A minibinder against a rubrerythrin diiron-binding domain

The starting design is a helical minibinder of 63 residues that lays its first and second helices against a largely helical face of its target, the rubrerythrin diiron-binding domain-containing protein from Chloroflexi bacterium RBG_16_50_9. Every structure and every shift in binding described here comes from computation, not experiment.

Target sequence: MGSNIKALATELDAIQTAMDMENKTYDFYKGQGGNATYDAERGFYETLAAEEREHHLVLLDYYEYLKDPAGWFVRKEHPSLDGG

Starting design: MTREERLKRIIFEEILRMFIMYLIELLKSGEDWEEFFELYKEAKENGDFNPDKFRELVERRRR

Modelled complex:
């Protein structure tokens, strides 16, 4: 039971590191796209930049859950949800 | 899709990107980039990481 706290802290650190890297690589991909010679080259880098943003949001959601599962569930419950 | 499955997909996509960023220095024409970009989109959409297809493209277009 106590060892789960150490494992959680390590996992949170890894997630935080990944999110930091994705923020930095987002700017890099945008720059590479702006300097691209070929249209497909630019499209590739723009796609990578968009994917980094999406991955960051997914990781942030998981990070928030690991830190505070009860609060996370409250924030995700929406009274106006269609199929609820 | 579970949260864990989403994380596994992100990790595969990160590994795929690290690999293909290593290969892009070998692309020499707009046509190479067009084929490369299509292969990337297919791999991402299918979740199918096959580095040999990317390497084969680069080597085939080398001439």

Along the binder's first helix, Arg3, Arg6, Leu7 and Ile10 cover a strip formed by target His55, Val58, Tyr62 and Tyr65. Binder Arg17 pairs with target Glu51 and Glu52, while binder Glu14 lies near the like charges of target Glu22 and Glu52. From the second helix, Trp33, Phe36, Phe37 and Tyr40 gather around target Phe44.

The first trial combines F37H and N50D, and predicted recognition of the target is far poorer. Binder Phe37 rests against target Gly43, Phe44 and Thr47, whereas Asn50, in a binder loop, has no lasting contact. The variant cannot be placed reliably on the target, so contacts do not reveal which change is responsible.

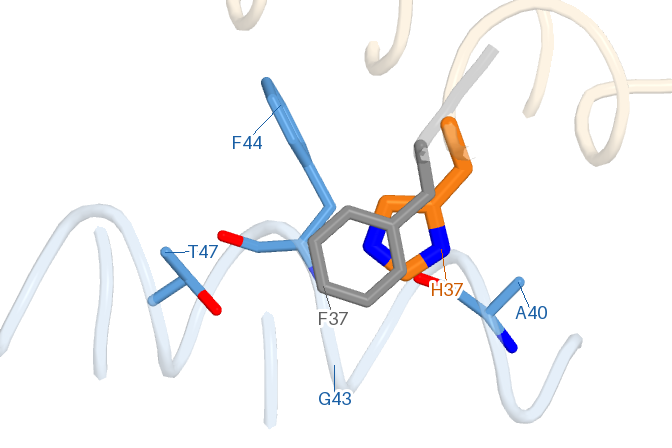
F37H is overlaid on the earlier design's pose, with the old side chain gray, the new one orange, and target Ala40, Gly43, Phe44 and Thr47 blue. Only one of the repeated predictions is pictured each time, with dashes for its possible hydrogen bonds; some don't hold up in repeat predictions, and the text doesn't count them.

For L7Y with F37I, the result is that modelled binding deteriorates. Binder Tyr7 meets target Tyr62 as the leucine does. Binder Ile37 keeps target Phe44 but exchanges Gly43 and Thr47 for Ala40, which binder Glu34 no longer touches. A branched side chain may cover this part of the helix less well than a flat ring, although the trial does not separate the changes.

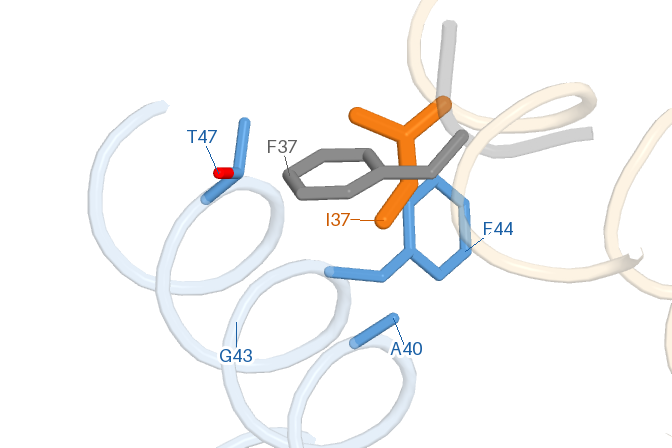
F37I is shown beside target Ala40, Gly43, Phe44 and Thr47.

R17Y with F36L seems to diminish predicted affinity greatly. Besides its salt bridges, binder Arg17 lies against target Leu48 and hydrogen-bonds to target His55, while binder Phe36 touches target Phe44. No dependable arrangement emerges for the variant. Removing a positive charge from an acidic patch is a plausible cost, and so is the loss of the ring at position 36.

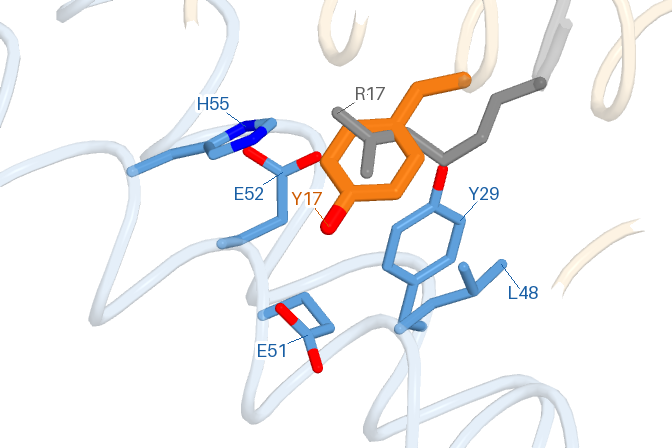
R17Y is shown with target Tyr29, Leu48, Glu51, Glu52 and His55.

The expectation for R3L with S29R is that binding weakens sharply. Binder Arg3 lies along target Tyr62 and Tyr65, and Ser29, in a binder loop, only grazes target Tyr38. The pair moves a positive charge from the first helix to the loop, but the variant's position is too uncertain to explain the loss.

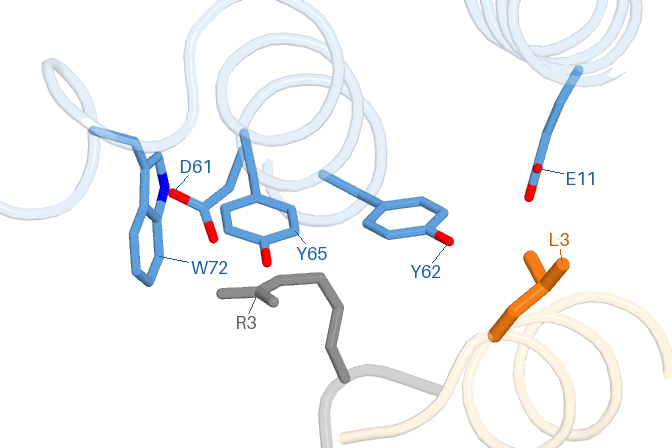
R3L is overlaid on the earlier pose near target Asp61, Tyr62, Tyr65 and Trp72.

When S29E and F37M enter the binder, computed affinity falls steeply, and no trustworthy pose remains. Glutamate brings a negative charge to a loop near target Tyr38, whose neighbours Asp39 and Glu41 are acidic. Methionine replaces the rigid ring against target Phe44 with a flexible chain. Either could contribute.

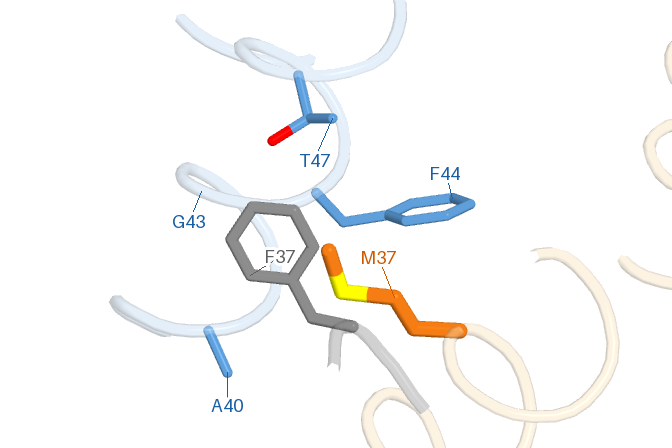
F37M is shown beside target Ala40, Gly43, Phe44 and Thr47.

In the variant carrying F37H and K44V, predicted recognition is poorer. Both changes lie in the binder's second helix, where Lys44 forms a salt bridge with target Glu51. Valine has neither the charge nor the reach for that pairing. This may account for the decline, but the new contacts are unresolved and the histidine's share is unknown.

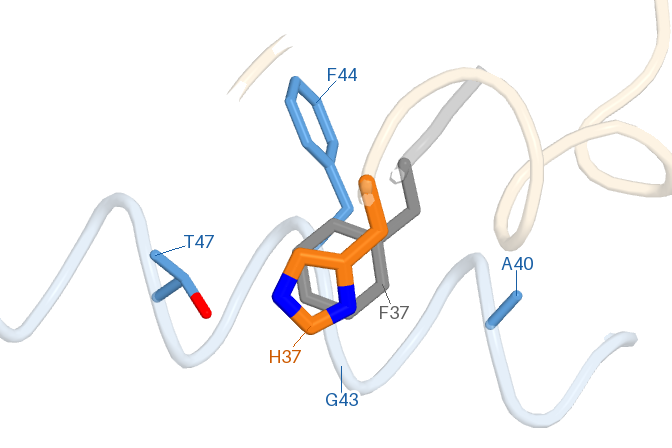
F37H is overlaid on the earlier pose beside target Ala40, Gly43, Phe44 and Thr47.

The outcome for I10T with F36W is that modelled binding deteriorates severely. Threonine puts a hydroxyl where binder Ile10 meets target His55 and Val58, and tryptophan enlarges the ring facing target Phe44. Added polarity and crowding are both possible causes, though there is no settled pose in which to check them.

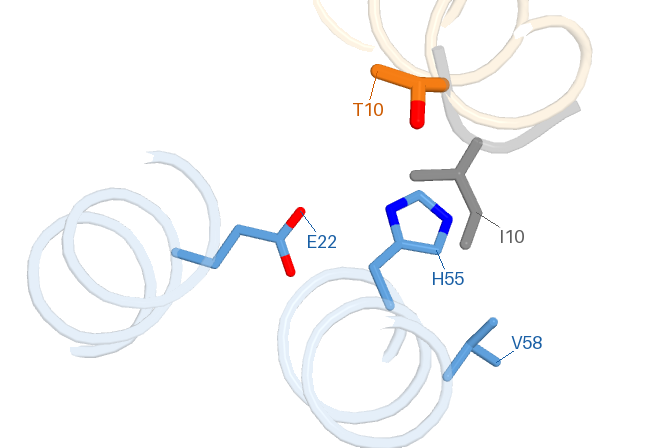
I10T is overlaid on the earlier pose near target Glu22, His55 and Val58.

R6I alone appears to diminish predicted affinity. Binder Arg6 leans on target Val58, and the variant has no reliable placement. A hydrophobic neighbour evidently does not guarantee that a hydrophobic replacement helps. Arginine's length or charge may matter on a surface that also carries target Asp61.

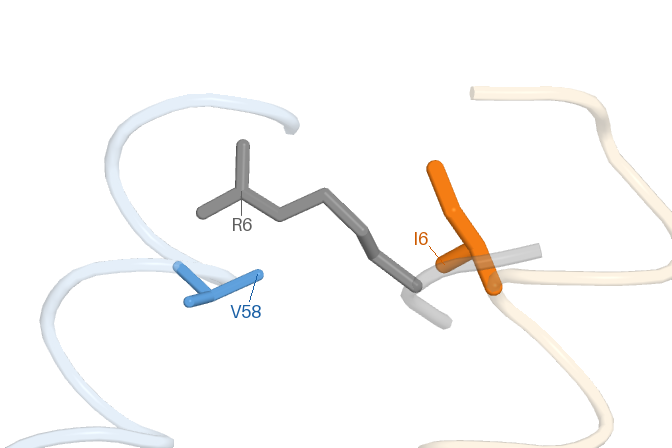
R6I is overlaid on the earlier pose next to target Val58.

S29I with Y40L is expected to weaken binding greatly. Binder Ser29 is marginal to the interface, but binder Tyr40 fits against target Phe44, Leu48 and Glu51 and hydrogen-bonds to that glutamate. Tyrosine suits such a boundary between oily and charged surface, and leucine cannot supply the polar half. That remains an inference, since the variant's fit is undetermined and the loop changes too.

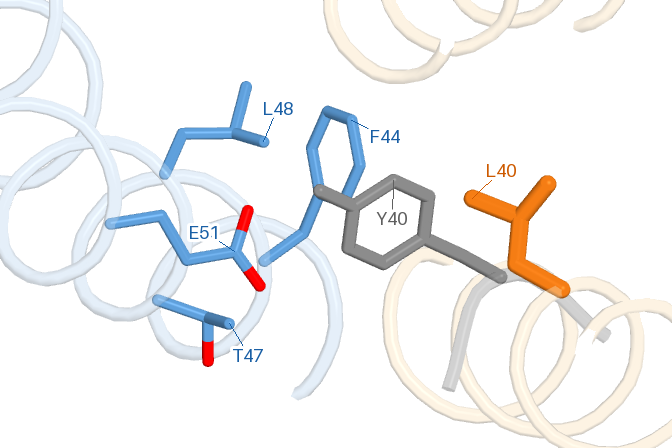
Y40L is overlaid on the earlier pose with target Phe44, Thr47, Leu48 and Glu51.

When I10V is put into the still unaltered starting design, computed affinity rises. Valine is shorter by one carbon yet keeps the contacts with target His55 and Val58, and binder Glu14 gains a hydrogen bond to target His55. The smaller side chain may leave room for that bond to form. This variant becomes the best design so far.

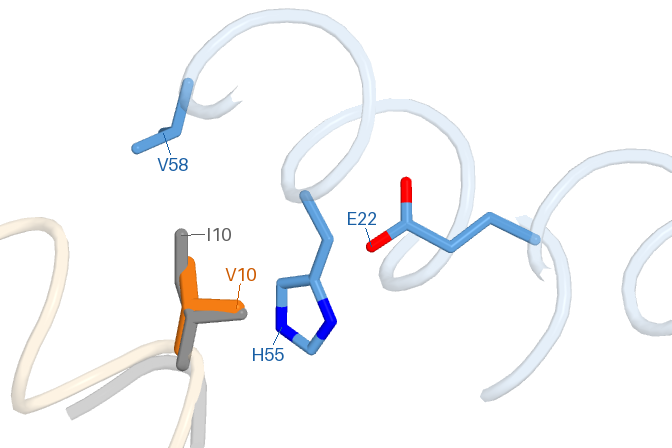
I10V is shown with target Glu22, His55 and Val58.

With T2S and I24L added to that design, predicted recognition is about the same. Binder position 2 makes no persistent contact as either threonine or serine. In the first helix, Leu24 retains the isoleucine's contact with target Tyr45 and also reaches target Phe44. The extra contact brings no evident net benefit, and neither change is kept.

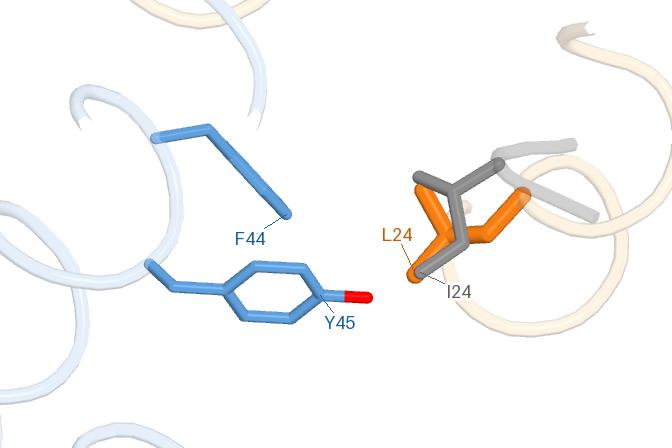
I24L is shown beside target Phe44 and Tyr45.

For R6Y with F36L, the finding is that modelled binding deteriorates greatly. In the best design so far, binder Arg6 both touches target Val58 and forms a salt bridge with target Asp61, which tyrosine cannot reproduce. Leucine again removes a ring from beside target Phe44. The variant finds no convincing position, and either change could be at fault.

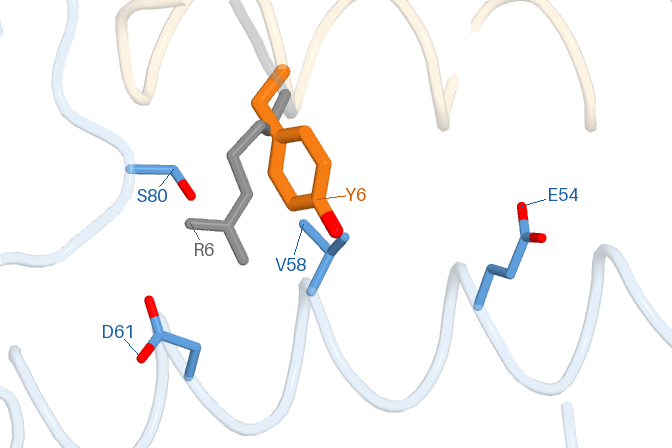
R6Y is overlaid on the earlier pose near target Glu54, Val58, Asp61 and Ser80.

E13T with G30N seems to enhance predicted affinity. Binder Glu13 hydrogen-bonds to target His55 but sits close to the like charge of target Glu51. Threonine gives up the bond, stays against the histidine and removes the charge. At the start of the second helix, where Gly30 scarcely reaches target Tyr38, Asn30 rests on that ring and hydrogen-bonds to the backbone of target Asp39 and Ala40. Elsewhere, binder Met21 gains contact with target Leu48, and binder Ile20 parts from target Phe44. Relief of repulsion and the new backbone bonds may both help, and both changes are carried forward.

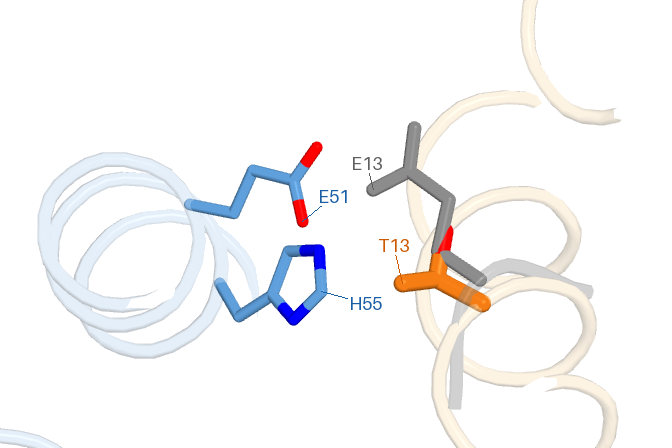
E13T is shown with target Glu51 and His55.

The expectation for R62N is that binding stays essentially unchanged. The position lies in the binder's third helix, where neither side chain engages the target consistently. Binder Leu7 picks up a contact with target Val58 to no apparent effect, and the change is not retained.

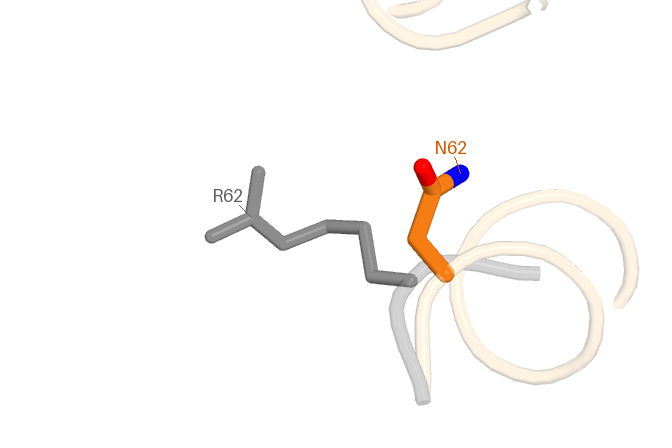
R62N is shown with no target residue near enough to draw.

When M21L and K28S are introduced, computed affinity falls sharply. In the binder loop, Ser28 preserves the lysine's backbone hydrogen bond to target Tyr38. In the first helix, however, Leu21 loses the methionine's hold on target Phe44 and Leu48. Binder Ile20 returns to target Phe44 and binder Arg17 gains a hydrogen bond to the backbone of target Leu48, without making up the difference. The contacts suggest that methionine's unbranched reach matters, although a cost from losing the lysine cannot be excluded.

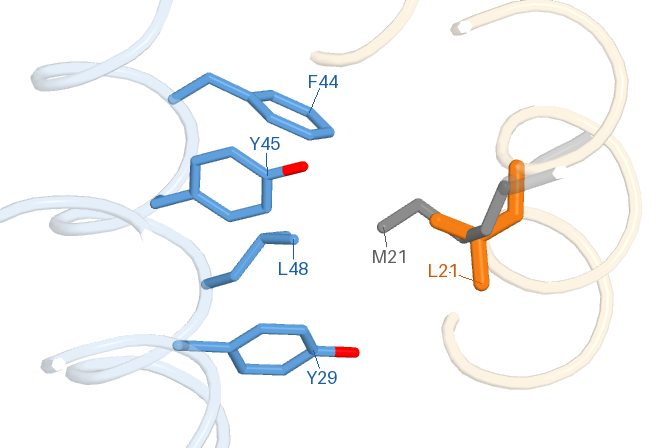
M21L is shown with target Tyr29, Phe44, Tyr45 and Leu48.

In the variant with R3N and W33L, predicted recognition is far poorer. In the best design so far, binder Arg3 pairs with target Asp61 and lies on target Tyr62 and Tyr65, while binder Trp33 spans target Tyr38, Ala40, Glu41, Phe44 and Tyr45. Both replacements are smaller and probably cover less at opposite ends of the interface, though their contacts cannot be assigned.

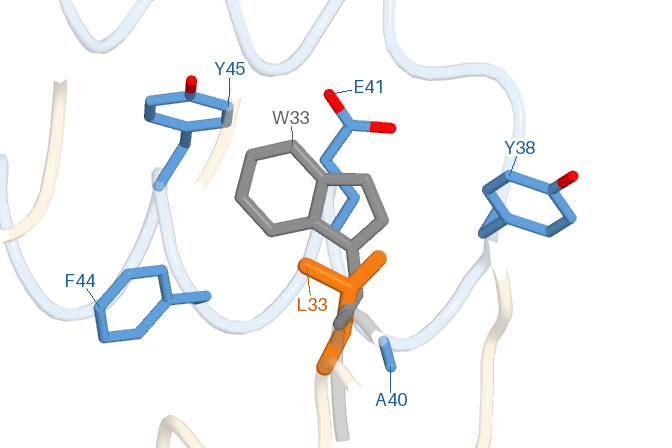
W33L is shown among target Tyr38, Ala40, Glu41, Phe44 and Tyr45.

For R3L with F37H, the result is that modelled binding improves. Binder Leu3 forgoes the salt bridge but touches target Asp61, Tyr62, Tyr65 and now Trp72, a mostly aromatic patch suited to a nonpolar side chain. Binder His37 keeps the phenylalanine's contacts with target Gly43, Phe44 and Thr47 and adds a hydrogen bond to that threonine. Binder Leu7 gains target Val58, and binder Asn30 settles against target Ala40 as binder Glu34 leaves it. Both changes are kept. Each appears earlier in poorer variants, so those losses may reflect the partner changes (S29R, N50D or K44V) or the different background.

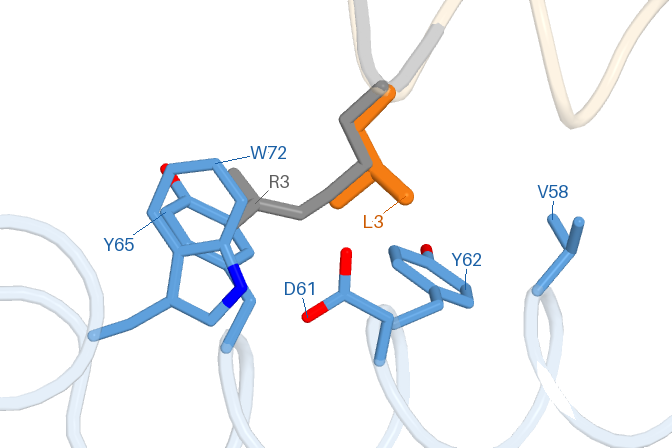
R3L is shown with target Val58, Asp61, Tyr62, Tyr65 and Trp72.

This variant is the best design overall. It carries R3L, I10V, E13T, G30N and F37H, has a confidently modelled interface, and is predicted to bind far better than the starting design.

Final design: MTLEERLKRVIFTEILRMFIMYLIELLKSNEDWEEFHELYKEAKENGDFNPDKFRELVERRRR

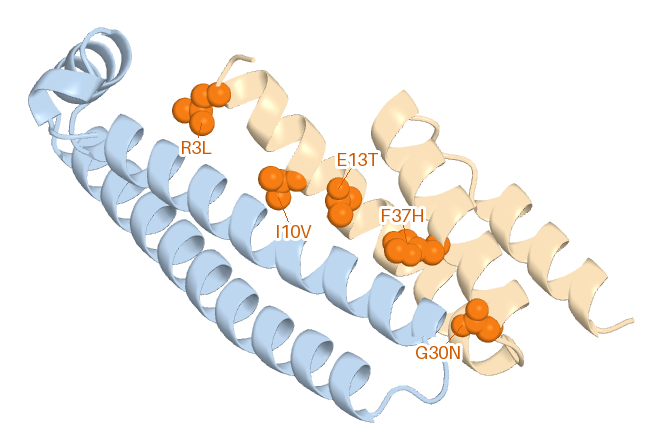
The final complex is shown with the target pale blue, the binder pale orange, and the side chains that differ from the start as orange spheres.

The predictions favor a binder that surrounds target Phe44 with Trp33, Phe36, Tyr40 and a flexible Met21, plus a ring at position 37, where histidine can also bond to target Thr47. They favor positive side chains facing the acidic surface: binder Arg6 for target Asp61, binder Arg17 for target Glu51 and Glu52, and binder Lys44 for target Glu51. Near target His55, the preferred binder has a compact Val10 and a neutral Thr13. At the ends of the interface, a nonpolar Leu3 meets the target's aromatic patch, and a polar Asn30 bonds to its backbone.

The same predictions argue against leucine at binder positions 21, 33, 36 and 40, against isoleucine or methionine at 37, and against removing the charges at 6, 17 and 44. Every variant that enlarges binder Ser29 also fares badly. Most of these preferences rest on paired changes, so the firmest are those tested alone: valine over isoleucine at position 10, and arginine over isoleucine at position 6.